# A nanobody against a Bacillaceae AIG2-like protein

A loop histidine, whose ring can both stack and hydrogen-bond, marks the site studied here on a gamma-glutamylcyclotransferase AIG2-like domain-containing protein from Bacillaceae. All structures and binding outcomes below were computed, and none was measured.

Target: MKFKSKKCYLVYGIAANHLNAKEANYALNSWIKNQRLGKIIYHEHFASKPLGGIAIFEVTSQQQLDELITEPNKEDSFLYGWDLNYHPLIHSTNTERFIYQVQYTLSSYRGLKMEYVLED

Starting nanobody: QVQLVESGGGLAKPGGSLRLSCVATGTTFKIDIMGWYRQAPGKDRELVAEIYRGGRTYYADSVKGRFTISRDDAKNAVYLQMSDLKSEDTAVYYCNIRILQPTPYSRRFEQYWGQGTRVTVSS

Modelled complex:
């Protein structure tokens, strides 16, 4: 049992160019079912271009984190050909603060201005 | 410095064939994804075909069954065999390659474009 091994990571993905919206959503939905990546706690599909989505995983070991980062490099991965960014999140039991972290992170990828109001 | 040299464009009649070639130089890295895009006058650039290092291929619906993409990793080359050409295939065709640049917190492809080769299909 690892003490304090539970961490949250946001995966921000831009879909491979050959995918349409249905195919991109299917790929992400299939990818997040892989239990070796950690526990999926949230995902969302982008409603407009660029196609893609986000996924938030709880990971409890470095092995899960390494698999989360390296699995899309496999040629048979559902996310092969996707551009991916992995962003650590501060684990918070306050739902409002956690959601704001996600929104703040997403705004940096969209070029949107947001005020950061969370305190550590 | 990575450079892409395209060839094989030109004039064709409807029902005819052309073979596009693209050779990448200036890199020692394995190329993960190679492909062809096209842009007709007044339209956005669109994907025509891609081929992945493992050999998987993807085609636009408009070219399936008529176009075949292939690659030669020893030459760092990608090819597009175009058959049963139609007037709507008239466009500038661009070679694209993508090389994976992973870091601890990202997996992004660095991509490179050719200058384009013109394909004209007219009766």
């Amino acid at each position: 049992m690892k003490f304090k091994s539970k961490k949250c990571y946001l995966v921000y993905g831009i879909a491979a160019n050959h995918l349409n919206a249905k195919e991109a959503n299917y790929a992400l939905n299939s990818w997040i079912k892989n239990q070796r990546l950690g526990k999926i706690i949230y995902h969302e599909h982008f409603a407009s271009k660029p196609l893609g989505g986000i996924a938030i995983f709880e990971v409890t070991s470095q092995q899960q984190l390494d698999e989360l980062i390296t699995e899309p490099n496999k040629e048979d991965s559902f996310l092969y050909g996707w551009d991916l960014n992995y962003h650590p999140l501060i684990h918070s039991t306050n739902t409002e603060r956690f959601i704001y972290q996600v929104q703040y992170t997403l705004s940096s990828y969209r070029g949107l201005k947001m005020e950061y109001v969370l305190e550590d | 410095q990575v450079q892409l040299v395209e060839s094989g464009g030109g004039l064709a009649k409807p029902g005819g064939s052309l073979r596009l070639s693209c050779v990448a130089t200036g890199t020692t890295f394995k190329i993960d994804i190679m492909g062809w895009y096209r842009q007709a006058p007044g339209k956005d650039r669109e994907l025509v075909a891609e081929i992945y290092r493992g050999g998987r291929t993807y085609y636009a619906d408009s070219v399936k069954g008529r176009f075949t993409i292939s690659r030669d990793d020893a030459k760092n080359a990608v090819y597009l065999q175009m058959s049963d050409l139609k007037s709507e295939d008239t466009a500038v065709y661009y070679c694209n390659i993508r090389i994976l640049q992973p870091t601890p917190y990202s997996r992004r492809f660095e991509q490179y474009w050719g200058q384009g080769t013109r394909v004209t299909v007219s009766s």

Numbering runs sequentially along each chain rather than by an antibody scheme. Initially, the nanobody's framework and CDR2 met the target's Asn17 and His18, while CDR3 ran along the target strand from Asp83 to Tyr86. Each design altered the baseline, the best nanobody up to that point.

## 1. Positions 58 and 109

With Tyr58Pro in CDR2 and Phe109Asn in CDR3, the modelled interface deteriorated sharply. Tyr58 had rested against the target's His18, and Phe109 against its Gly81. Without these rings, no reliable binding mode emerged, although either substitution could have been responsible.

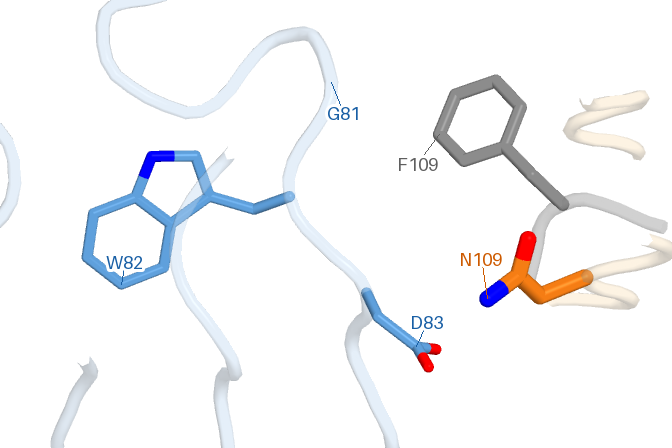
Phe109Asn near target Gly81, Trp82 and Asp83, with the old side chain gray, the new one orange and target residues blue. In every panel, a dashed line is a polar contact in that particular model; the text follows the consensus of the predictions, so the two can differ.

## 2. Positions 54 and 108

Gly54Lys in CDR2 and Arg108Lys in CDR3 improved the modelled interface. Gly54 had only grazed the target's Glu75, whereas lysine lay against it and added a backbone hydrogen bond. Position 108 traded a hydrogen bond to target Asn85 for contact with Asp83. Both lysines thus met acidic residues, a plausible advantage, and nanobody Ile33 and Phe109 also reached target Tyr80. This design became the baseline.

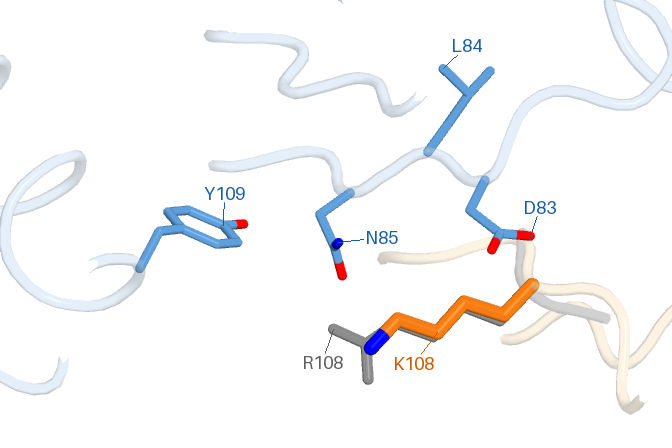
Arg108Lys beside target Asp83, Leu84 and Asn85.

## 3. Positions 98 and 108

The CDR3 pair Arg98Gly and Lys108Arg caused a large deterioration in the modelled interface, and the nanobody could not be placed reliably. Arg98 had only brushed target Asn17 and Gly81, so lost contacts explained little. Glycine may have loosened the loop's base.

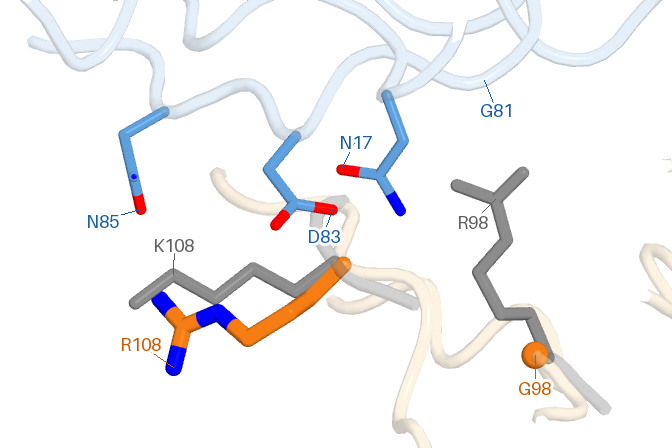
Arg98Gly and Lys108Arg with target Asn17, Gly81, Asp83 and Asn85.

## 4. Positions 58 and 102

Combining Tyr58Phe in CDR2 with Pro102Lys in CDR3 improved the modelled interface. Phenylalanine kept the contact with target His18, suggesting that the hydroxyl was dispensable. Lys102 just reached target Asn73, where proline had made no lasting contact, and nanobody Phe109 gained contact with target Trp82. Both substitutions were carried forward.

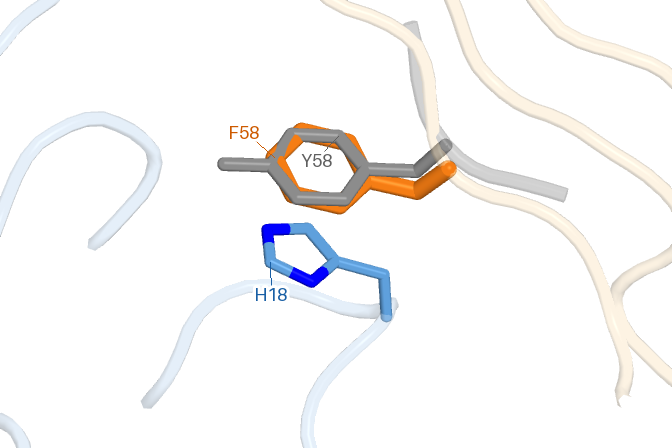
Tyr58Phe against target His18.

## 5. Positions 105 and 111

The modelled interface improved when CDR3 received Tyr105Asp and Gln111Ala. Asp105 preserved a main-chain hydrogen bond to target Tyr86 but gave up tyrosine's packing there, and Ala111 lost a faint contact with target Asn17. These losses did not explain the gain. The pair joined the baseline.

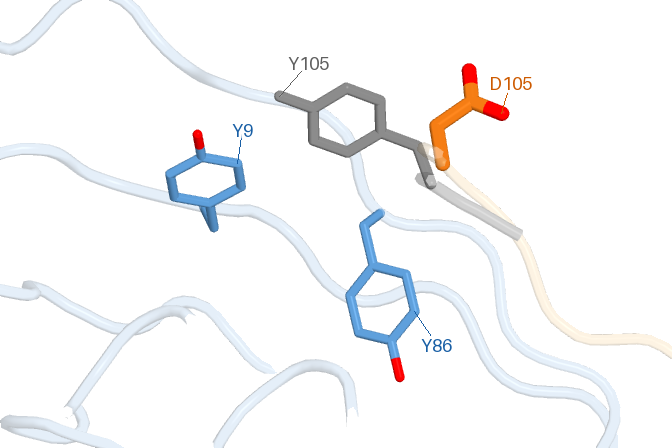
Tyr105Asp near target Tyr9 and Tyr86.

## 6. Positions 32 and 106

Asp32Phe in CDR1 and Ser106Phe in CDR3 made the modelled interface deteriorate severely, leaving no dependable placement. Asp32 had skimmed target Tyr80, and Ser106 had lain against target Asn85. Either small polar residue might have been poorly replaced by a hydrophobic ring.

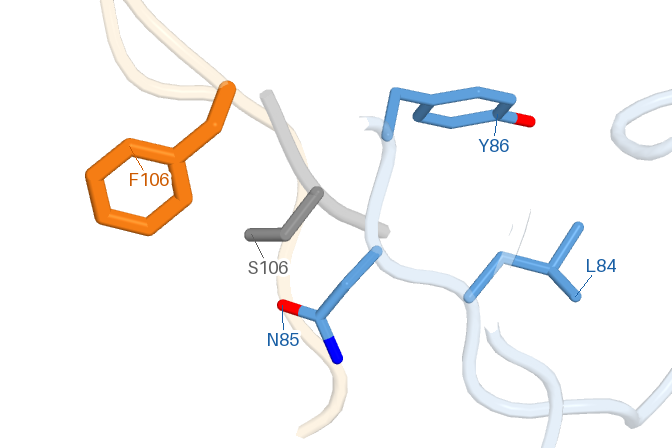
Ser106Phe, overlaid on the earlier pose, near target Leu84, Asn85 and Tyr86.

## 7. Positions 105 and 106

Asp105Gly and Ser106Trp, both in CDR3, left the modelled interface essentially unchanged, and the baseline stood. Glycine retained the main-chain bond to target Tyr86, which needs no side chain, and tryptophan lay against Asn85 as serine had. Bulk at 106 was therefore tolerable here, casting suspicion on Asp32Phe in design 6.

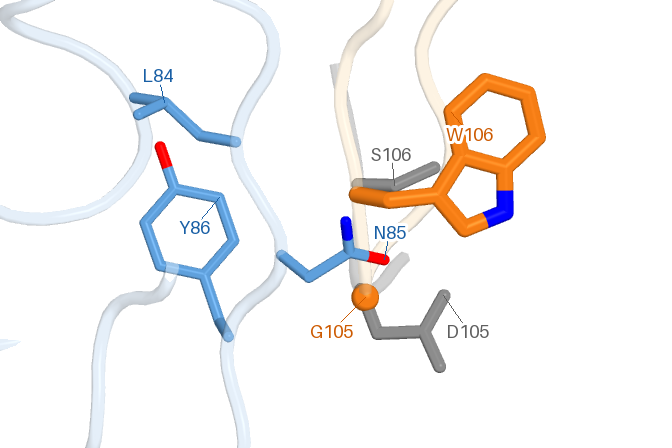
Asp105Gly and Ser106Trp along target Leu84, Asn85 and Tyr86.

## 8. Positions 105 and 106

Under Asp105Ile and Ser106Ile, the modelled interface deteriorated. The bond to target Tyr86 survived, but Ile106 only grazed Leu84 and Asn85. Since tryptophan had fitted, branching close to the CDR3 backbone seemed a likelier difficulty than size.

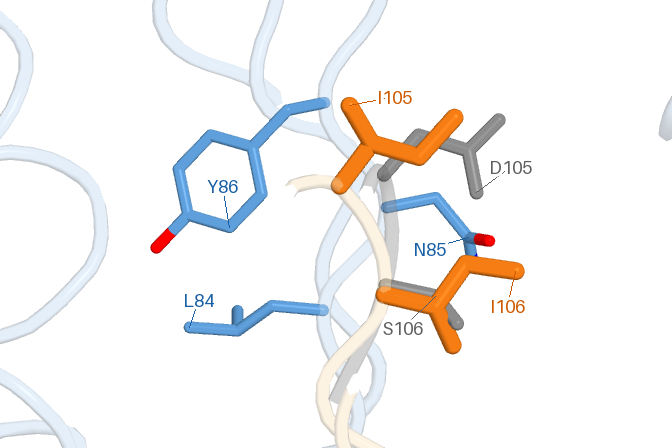
Asp105Ile and Ser106Ile along target Leu84, Asn85 and Tyr86.

## 9. Positions 58 and 108

Two reversions, Phe58Tyr and Lys108Arg, produced a deterioration in the modelled interface. The restored residues still met target His18 and Asp83, respectively, and nanobody Glu50 gained contact with His18. The contacts offered no clear cause, and the baseline kept phenylalanine and lysine.

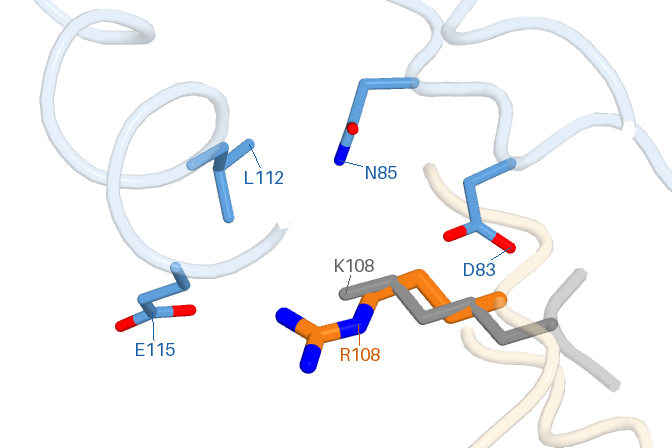
Lys108Arg near target Asp83 and Asn85.

## 10. Positions 98 and 108

The modelled interface deteriorated greatly with Arg98Val and Lys108Arg in CDR3. In the current baseline, Arg98 formed a salt bridge with target Asp83, which valine could not supply. The nanobody shifted to another pose, with Val98 grazing target Ile90 and Arg108 grazing target Tyr104. Lys108Arg had cost less in design 9, pointing toward the loss of Arg98.

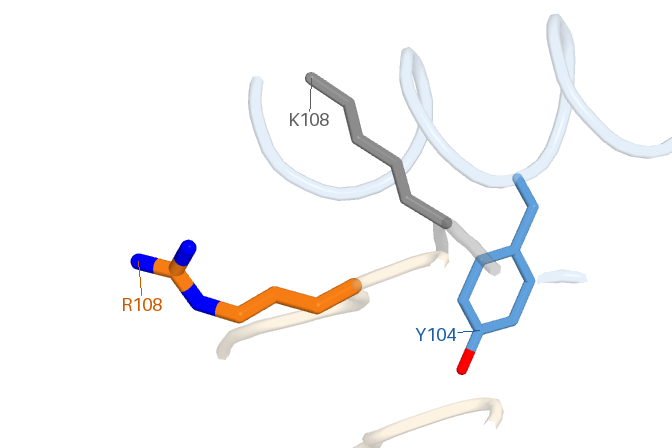
Lys108Arg near target Tyr104, with the old nanobody overlaid on the new pose.

## 11. Positions 54 and 107

Lys54Tyr in CDR2 and Arg107Tyr in CDR3 brought a steep deterioration of the modelled interface, with no credible pose. Lys54 had engaged target Glu75. Arg107 had hydrogen-bonded to target Asn73 and the backbones of Pro72 and Trp82, while pairing main chains with Leu84. Tyrosine probably could not reproduce arginine's several bonds, though the two effects were not separated.

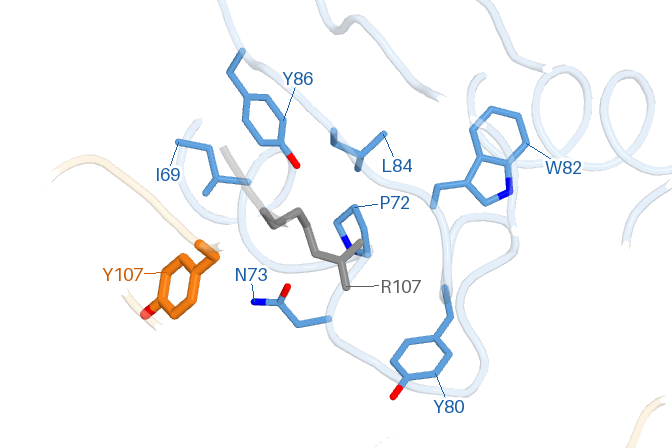
Arg107Tyr, overlaid on the earlier pose, among target Pro72, Asn73, Trp82 and Leu84.

## 12. Positions 52 and 54

Within CDR2, Tyr52Phe and Lys54Asp made the modelled interface deteriorate markedly. Phe52 touched target His18 and Tyr80 but lacked tyrosine's hydrogen bond to His18. Asp54 put a negative charge beside target Glu75, and nanobody Ile33 lost contact with Tyr80. Both repulsion and the missing hydroxyl may have contributed.

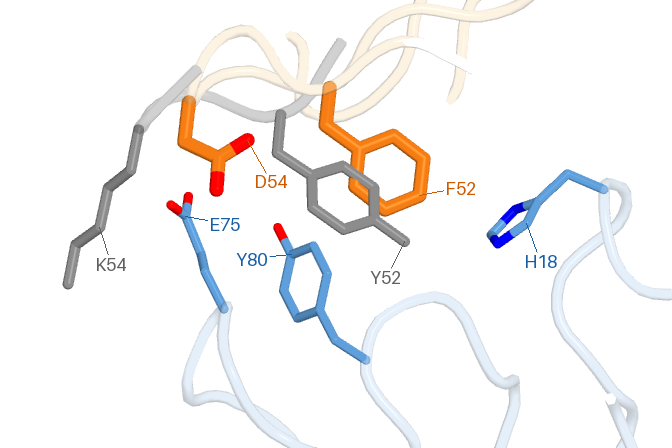
Tyr52Phe and Lys54Asp with target His18, Glu75 and Tyr80.

## 13. Positions 102 and 109

The modelled interface held about level with Lys102Thr and Phe109Tyr in CDR3. Threonine dropped the marginal contact with target Asn73. Tyr109 stayed against target Gly81 and Trp82, exchanging contact with Tyr80 for a hydrogen bond to the Gly81 backbone. Either ring appeared acceptable, and the baseline was retained.

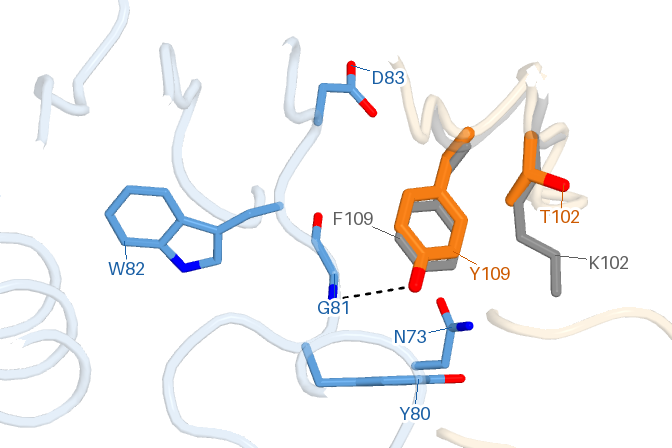
Lys102Thr and Phe109Tyr near target Asn73, Tyr80, Gly81 and Trp82.

## 14. Positions 33 and 53

Ile33Glu in CDR1 and Arg53His in CDR2 led to a large deterioration of the modelled interface, and no trustworthy pose remained. Ile33 had rested on target Tyr80, and the Arg53 backbone had bonded to target Glu75. Replacing a hydrophobic contact with a charge was a plausible cause, as was removing a positive residue near glutamate.

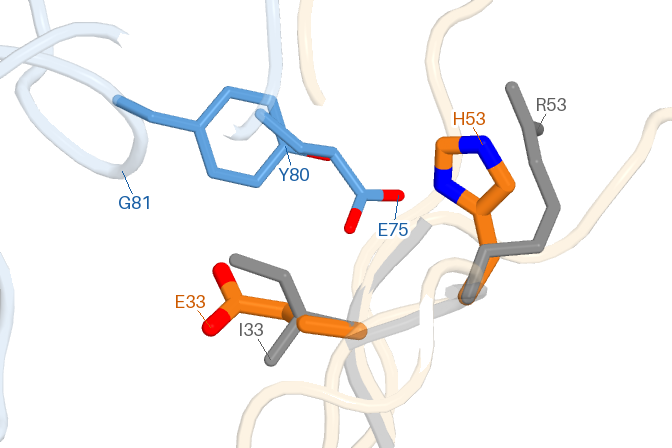
Ile33Glu and Arg53His, overlaid on the earlier pose, near target Glu75, Tyr80 and Gly81.

## 15. Positions 58 and 107

After Phe58Val in CDR2 and Arg107Gly in CDR3, the modelled interface deteriorated drastically. The nanobody moved to a different pose, where Val58 no longer met target His18 and the Gly107 backbone bonded to target Ser30 and Asn34. Removing the ring and the arginine together probably released two anchors.

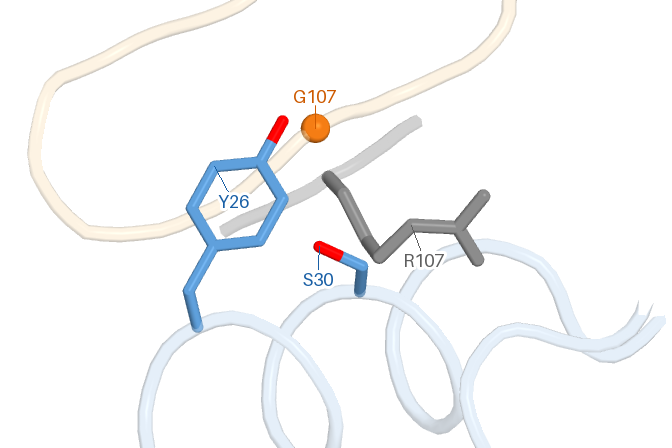
Arg107Gly near target Tyr26 and Ser30, with the old nanobody overlaid on the new pose.

## 16. Positions 32 and 108

Asp32Tyr in CDR1, paired with Lys108Arg in CDR3, made the modelled interface deteriorate heavily, leaving the placement uncertain. Arg108 had been compatible with the pose in design 9, whereas both designs with a ring at 32 lost it. This implicated position 32, although aspartate's slight contact with target Tyr80 did not explain why.

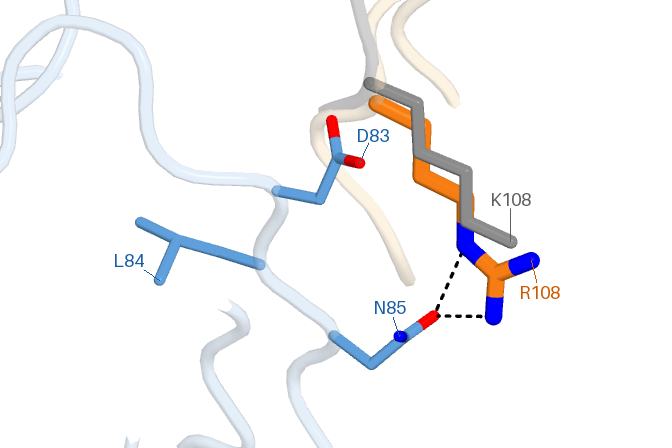
Lys108Arg near target Asp83, Leu84 and Asn85.

## What the target favors

Design 5 was the best overall, carrying Gly54Lys, Tyr58Phe, Pro102Lys, Tyr105Asp, Arg108Lys and Gln111Ala. Its modelled interface was confidently predicted and greatly improved over the start.

Final nanobody: QVQLVESGGGLAKPGGSLRLSCVATGTTFKIDIMGWYRQAPGKDRELVAEIYRKGRTFYADSVKGRFTISRDDAKNAVYLQMSDLKSEDTAVYYCNIRILQKTPDSRKFEAYWGQGTRVTVSS

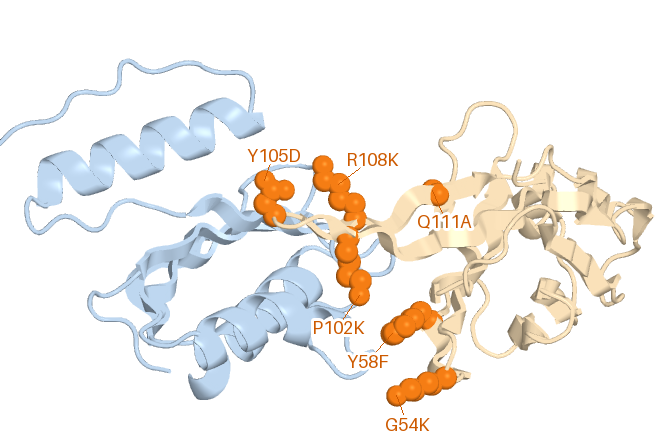
The final complex, with the target pale blue, the nanobody pale orange and side chains that differ from the start as orange spheres.

Because substitutions came in pairs, individual preferences remain inferences. The predictions favor a CDR3 whose main chain bonds to target Asp83, Leu84 and Tyr86. On that loop, they favor Arg107 reaching target Pro72, Asn73 and Trp82, Arg98 and Lys108 beside target Asp83, and an aromatic residue at 109 over target Gly81 and Trp82. Elsewhere, they favor Phe58 and the Tyr52 hydroxyl at target His18, hydrophobic Ile33 at target Tyr80, and positive residues at 53 and 54 near target Glu75. Framework Tyr37 and Leu47 met target Asn17 and His18 but were never varied.

Nanobody positions 102, 105 and 106 appeared more permissive. The predictions argue against paired isoleucines at 105 and 106, aromatic residues at 32, negative charge at 33 or 54, and loss of the ring at 58 or the arginines at 98 and 107.